Researcher: The target is an acyl carrier protein from Plantactinospora.

Target sequence: MGIRQVSSDDITRQILEFLSAATGGMALAEDQDYIAEGLVNSIQAVELVTRVEQRFGIEVEVEDLDIDNFRTAGRIAAFVRRKRAAVSPDARDG

Starting binder: SSESLEEEFAELVKELIEVMKKGAKNPEDDEFDAFMIIRMVLKAAEKNGDEEKVEKQMPKIVEKFRDKFGPEDLEKIYNILKRIVEVYFKLQ

Computed backbone of the complex, before any changes:
């Protein structure tokens, strides 16, 4: 086991940890809509997006402006994976 | 003064949220969208350091919301964002 291995499960886990910190320690489900449930306010949700960008080295662009990308940990994780795949546009043929 | 500009900035944010609520799915979604737009515009301002360059990018951002608002409200959103950028550069 390497010192740090980042997997798909690790992305989701880290996002759930960010949500736990923002909600005072709640253990949220991956598919729980924490925005609709009012567990964080809009400012906290945007701050979460900022932490996700910083942690995973991605940037939210105009094309990504859809709150549905961000309302659950699972959707945030899928967004991160999509953005990280897009960072290497030449990789499709190598 | 910078205090009066900071107060104007806060009022512009409130005004943006109020206009965007007119197109609303619900209040939390509209506030999220408003803060995300402000965040994008201010990041562009910090990156470019040039007010005119940021203003040239604003139509692309506002276009994302064309389906949610009539032309009068889209114009209000654009003008509020333009003033937010102006105040940002005056506060530097």

Modeller: All structures and outcomes here come from computational predictions of the interface, not from measurements.

Researcher: Would alanine in place of the binder's Arg39, with phenylalanine in place of Lys60, give me a better binder?

Modeller: No, a far worse one is predicted. Arg39, on the binder's second helix, lies against the target's Val46, hydrogen-bonds to Thr50 and forms a salt bridge with Glu53, while Lys60 only grazes the target. The variant has no reliable placement. Losing arginine's contacts is a plausible cause, but the substitutions aren't separated.

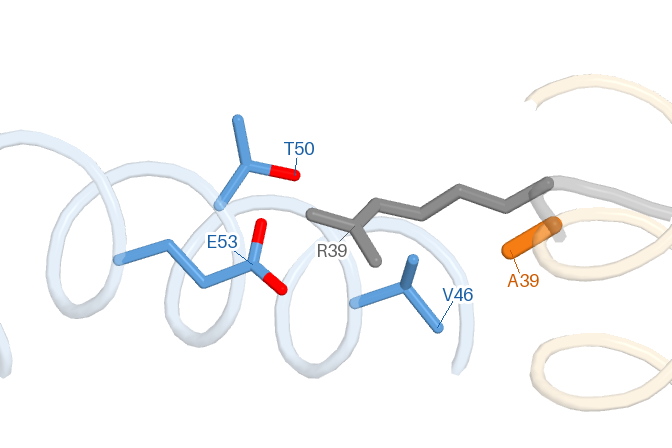
Alanine (orange) in place of Arg39 (gray), overlaid on the earlier pose, with target Val46, Thr50 and Glu53 (blue). Throughout, dashed lines are the polar contacts of just the one model drawn; some don't hold up in repeat predictions, and the text doesn't count them.

Researcher: How would you classify the effect on binding of valine alone in place of Arg39?

Modeller: Sharply decreased, in the prediction, with no dependable binding mode. Valine probably lacks the reach and charge to engage the target's Glu53.

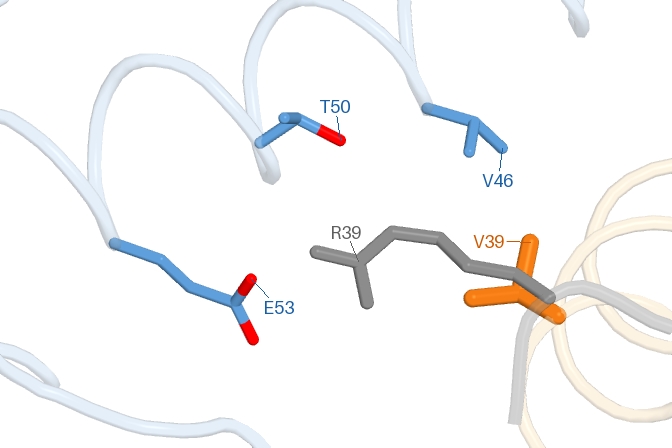
Valine at 39, overlaid on the earlier pose, with target Val46, Thr50 and Glu53.

Researcher: Would tyrosine in place of Phe32, with alanine in place of Phe35, be a gain or a loss?

Modeller: A large predicted loss. The binder's Phe32 nestles among the target's Ala45, Val46, Val49, Ile67 and Phe70, and Phe35 covers Ser42 and Ile43. Adding a hydroxyl to one ring and removing the other leaves the docking uncertain, and either could be responsible.

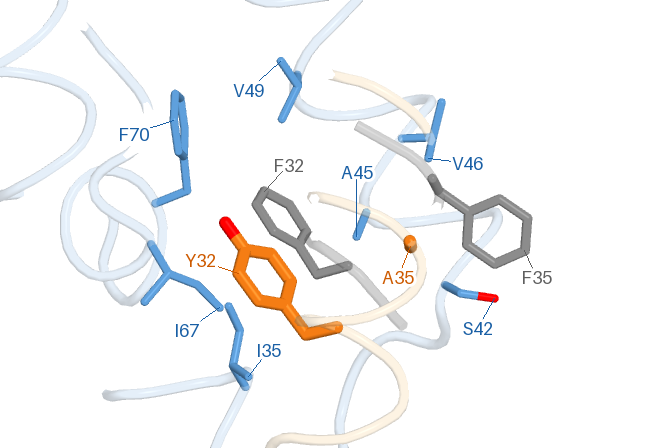
Tyrosine at 32 and alanine at 35, with target Ser42, Val46, Ile67 and Phe70.

Researcher: Would tyrosine in place of Met36 improve the binder?

Modeller: No, it is predicted to be much worse. Methionine fits against the target's hydrophobic Val46, Val49 and Leu65. The variant finds no convincing fit, perhaps because the ring is too bulky.

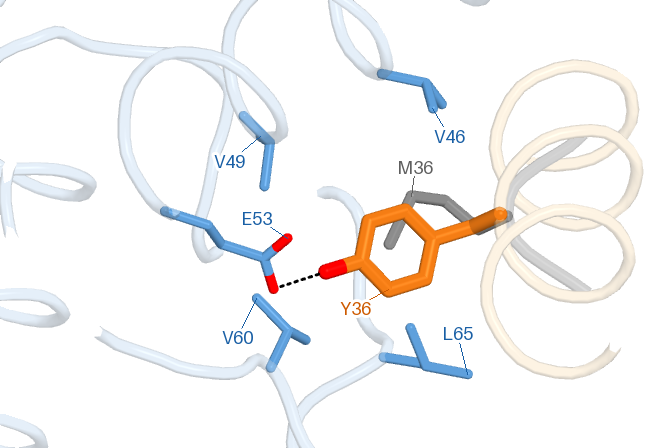
Tyrosine at 36, with target Val46, Val49 and Leu65.

Researcher: How does isolecine in place of Met36 affect binding?

Modeller: Predicted binding drops steeply, again without a trustworthy complex. Isoleucine is hydrophobic too, so the site seems to need methionine's slender, flexible shape.

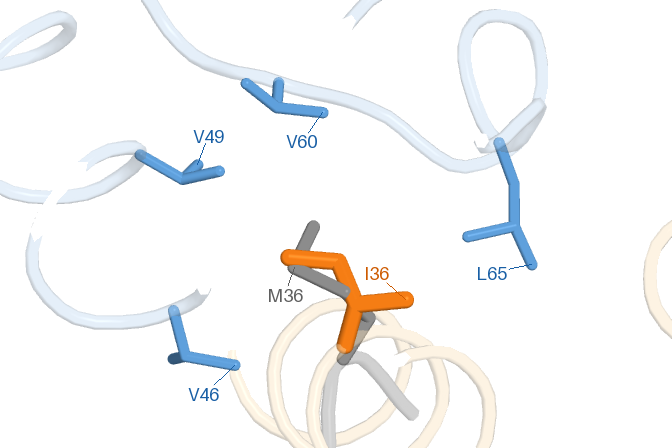
Isoleucine at 36, with target Val46, Val49 and Leu65.

Researcher: Is lysine in place of Arg39, with leucine in place of Met40, a gain or a loss?

Modeller: A predicted gain, and both are carried forward in the best design so far. Lysine keeps the salt bridge to the target's Glu53, though not the Val46 and Thr50 contacts. Leucine retains target Val62 and Leu65 and trades Glu61 for Val60, while the binder's Ile61 picks up Val62. Better hydrophobic packing may explain it, but neither substitution earns sole credit.

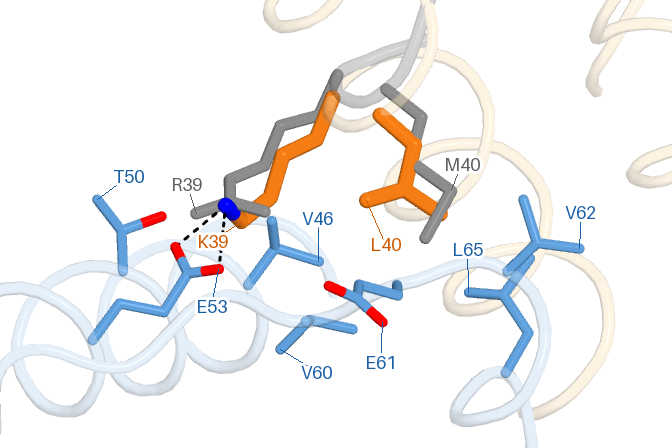
Lysine at 39 and leucine at 40, with target Glu53, Val60, Val62 and Leu65.

Researcher: Would leucine in place of Phe35, with tyrosine in place of Lys64, give me a better binder?

Modeller: No, an equivalent one is expected, so neither is kept. Leucine covers the same target residues, Ser42, Ile43 and Val46, suggesting a ring is optional there. Tyrosine, on the third helix, moves from target Leu65 to Val62 and Glu63. The target's Ser42 swaps its hydrogen bond with binder Glu31 for one with Glu28's backbone.

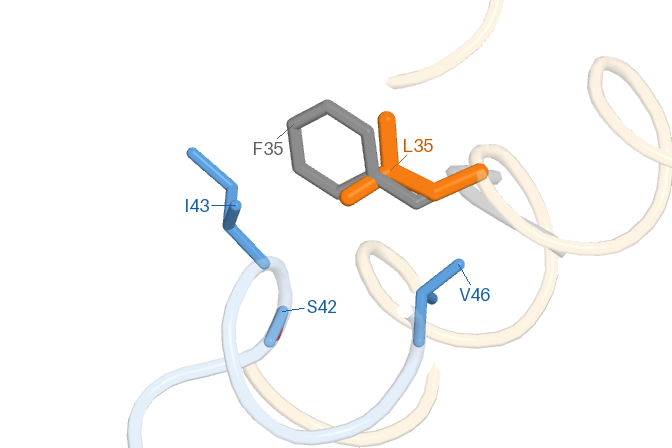
Leucine at 35, with target Ser42, Ile43 and Val46.

Researcher: How would you classify asparagine in place of both Asp29 and Met36?

Modeller: As a large decrease in predicted binding, with no settled pose. The binder's Asp29 touches target Ile67 and pairs with Arg71, and Met36 now also reaches Val60 and Phe70. Asparagine removes the charge from one and makes the other polar, and either may hurt.

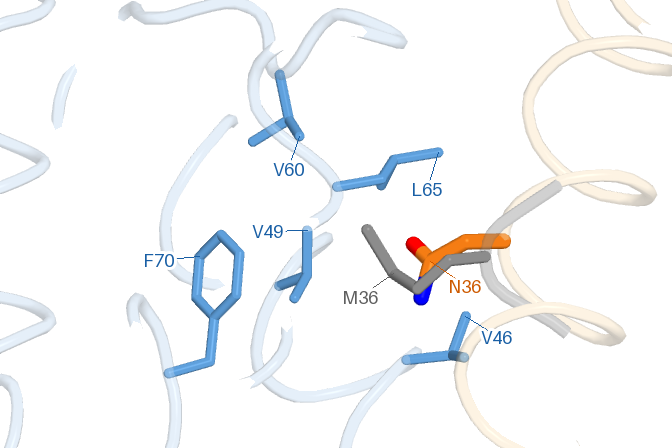
Asparagine at 36, with target Val46, Val49, Val60, Leu65 and Phe70.

Researcher: Would proline in place of Phe32, with histidine in place of Phe35, be a gain or a loss?

Modeller: A heavy predicted loss, with no credible docking. Both phenylalanines lie against the target's Val46 and its neighbours. Proline may distort the helix, and histidine is more polar than that surface likely favors.

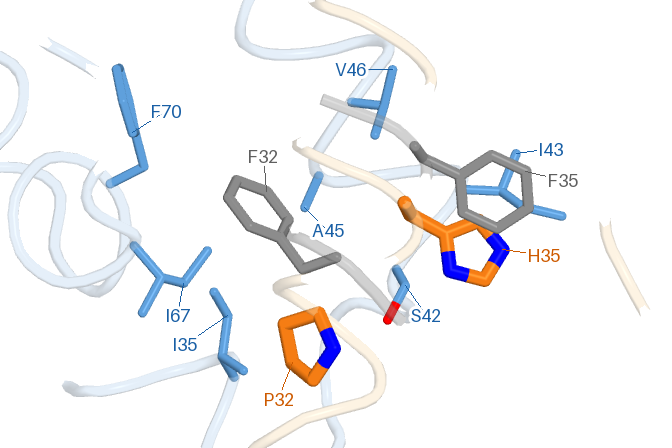
Proline at 32 and histidine at 35, with target Ile43, Val46, Ile67 and Phe70.

Researcher: Would tyrosine in place of both Lys47 and Phe65 make a better binder?

Modeller: No, a worse one is predicted. Lys47's salt bridge with target Glu59 becomes a glancing touch, while either ring at 65 only brushes the target's Leu65. The lost charge may matter, although binder Lys43 takes up Glu59. The binder's Leu40 also loses Val60.

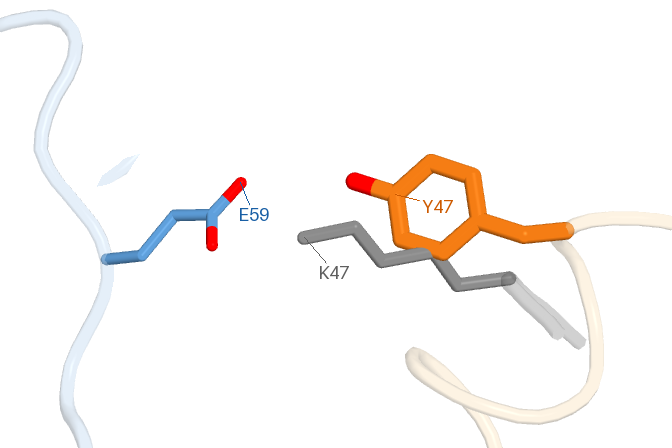
Tyrosine at 47, with target Glu59.

Researcher: What does tyrosine alone in place of Phe32 do to binding?

Modeller: It greatly decreases predicted binding and leaves the pose unresolved. The only addition is a hydroxyl, so the hydrophobic pocket around the target's Val49, Ile67 and Phe70 probably cannot accommodate it.

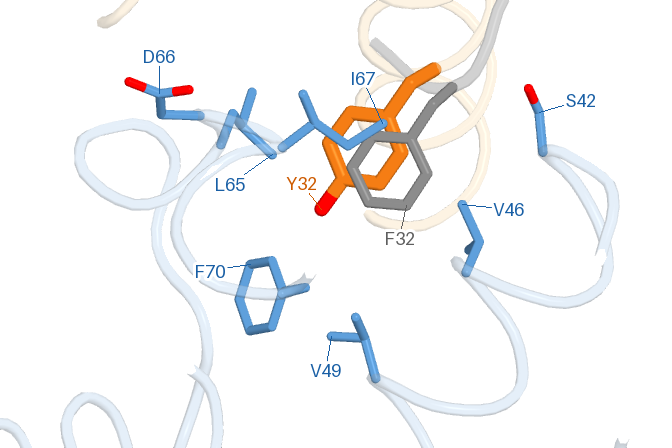
Tyrosine at 32, with target Val46, Val49, Ile67 and Phe70.

Researcher: Is histidine in place of Lys64, with threonine in place of Asp73, a gain or a loss?

Modeller: Neither, by the prediction, so they aren't kept. Lysine rests on target Leu65. Histidine adds contacts with Val62 and Glu63 and hydrogen-bonds to the backbone of Val62 and Leu65, but binder Leu40 loses Val60. Position 73, on the fourth helix, makes no lasting contact either way.

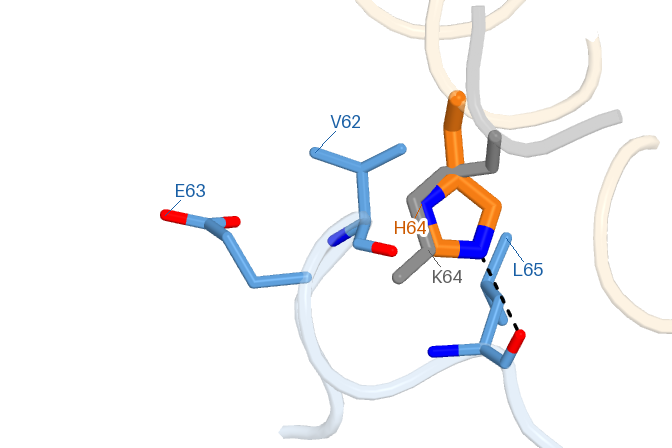
Histidine at 64, with target Val62, Glu63 and Leu65.

Researcher: Would phenylalanine in place of Ile37 give me a better binder?

Modeller: No, a far worse one is predicted. Isoleucine skims the target's Leu65 and phenylalanine presses against it, while binder Glu31 loses its hydrogen bond to target Ser42. These contacts don't explain so large a drop.

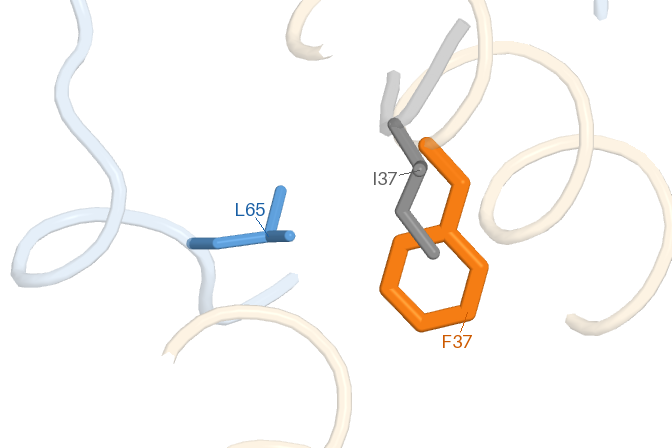
Phenylalanine at 37, with target Leu65.

Researcher: How would you classify tyrosine in place of Met36, with asparagine in place of Lys39?

Modeller: Predicted binding is greatly decreased, with no reliable complex. Tyrosine at 36 is already damaging alone, and asparagine cannot replace lysine's salt bridge to target Glu53.

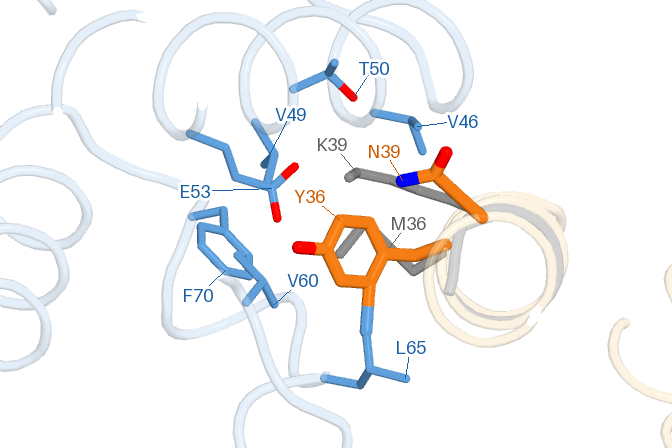
Tyrosine at 36 and asparagine at 39, with target Val46, Val49, Glu53 and Leu65.

Researcher: Would isoleucine in place of Leu40, with leucine in place of Lys64, be a gain or a loss?

Modeller: A predicted loss. Isoleucine keeps target Val62 but gives up Val60 and Leu65 for Glu61, and the new leucine leaves Leu65 for Val62 and Glu63. Uncovering the target's Leu65 from both sides may be the cost.

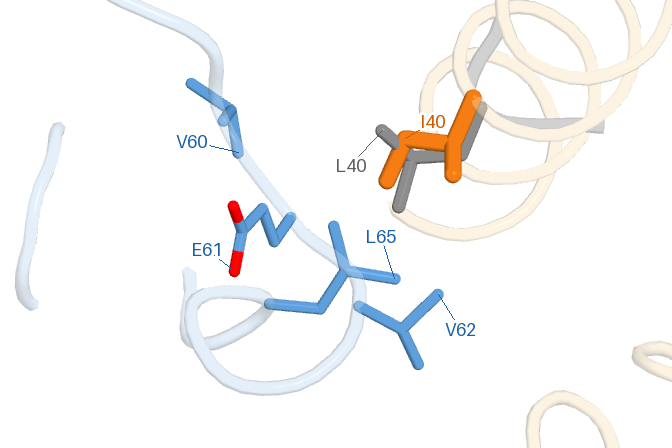
Isoleucine at 40, with target Val60, Glu61, Val62 and Leu65.

Researcher: Would proline in place of Glu28, with asparagine in place of Asp29, improve the binder?

Modeller: No, it is expected to be worse. Proline loses Glu28's faint contacts with target Ile35 and Ser42. Asparagine keeps Ile67 but loses the Arg71 salt bridge, a plausible though unisolated cause.

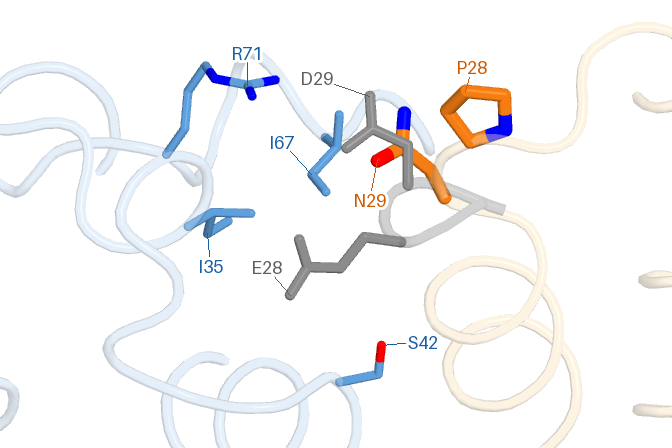
Proline at 28 and asparagine at 29, with target Ile35, Ser42, Ile67 and Arg71.

Researcher: How does lysine in place of Glu28 affect binding?

Modeller: Predicted binding increases, making this the best design so far. Lysine grazes target Ala36 and Gly38 as well as Ile35 and Ser42. Such light contacts explain little, though the charge reversal may suit this acidic target.

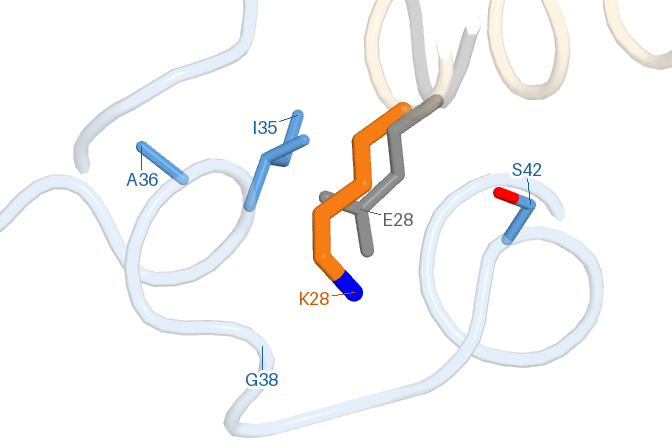
Lysine at 28, with target Ile35, Ala36, Gly38 and Ser42.

Researcher: Is glycine in place of Asp30, with tyrosine in place of Phe65, a gain or a loss?

Modeller: A predicted gain, and both are kept. Position 30 has no stable target contact either way, and tyrosine touches target Leu65 more lightly than phenylalanine does. Meanwhile binder Ile61 gains Leu65, and Lys64 hydrogen-bonds to the backbone of target Glu63. The benefit may be indirect, and tyrosine at 65 also appears in a worse variant, so it can't simply take the credit.

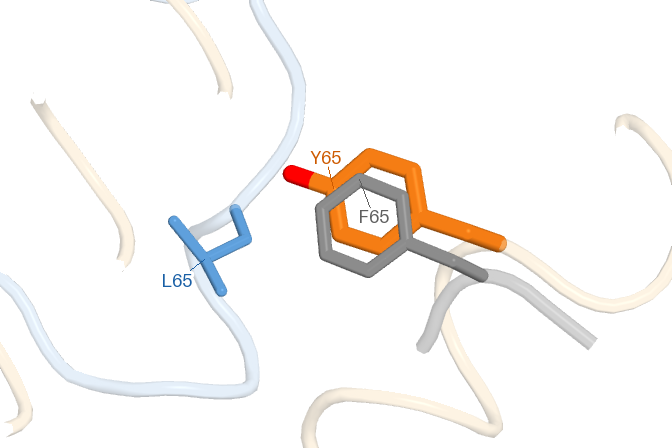
Tyrosine at 65, with target Leu65.

Researcher: Which design is best overall?

Modeller: The one with Lys28, Gly30, Lys39, Leu40 and Tyr65, predicted to bind far better than the start, with a confidently modelled interface: SSESLEEEFAELVKELIEVMKKGAKNPKDGEFDAFMIIKLVLKAAEKNGDEEKVEKQMPKIVEKYRDKFGPEDLEKIYNILKRIVEVYFKLQ

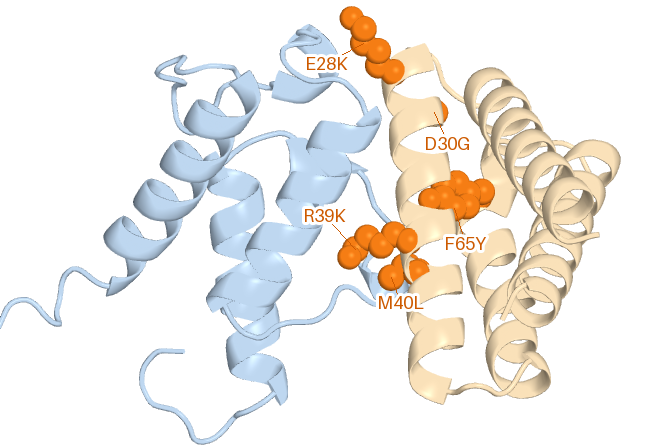
The final complex, with the target pale blue, the binder pale orange and the changed side chains as orange spheres.

Researcher: What does this target want from a binder?

Modeller: The predictions favor a closely fitted hydrophobic face on the binder's second helix. Phe32 and Met36 cover the target's Val46, Phe70 and their neighbours, a phenylalanine or leucine at 35 covers Ile43, and Leu40, helped by Ile61 from the third helix, meets Val62 and Leu65.

Around that face they favor complementary charges: long, positive side chains at 39, 43 and 47 for the target's Glu53 and Glu59, and aspartate at 29 for Arg71. Lysine is preferred to glutamate at 28, and Glu31 hydrogen-bonds to target Ser42. Position 64 appears more tolerant.

They disfavor a hydroxyl on the ring at 32, aromatic or branched replacements at 36, phenylalanine at 37, and short, uncharged side chains at 39.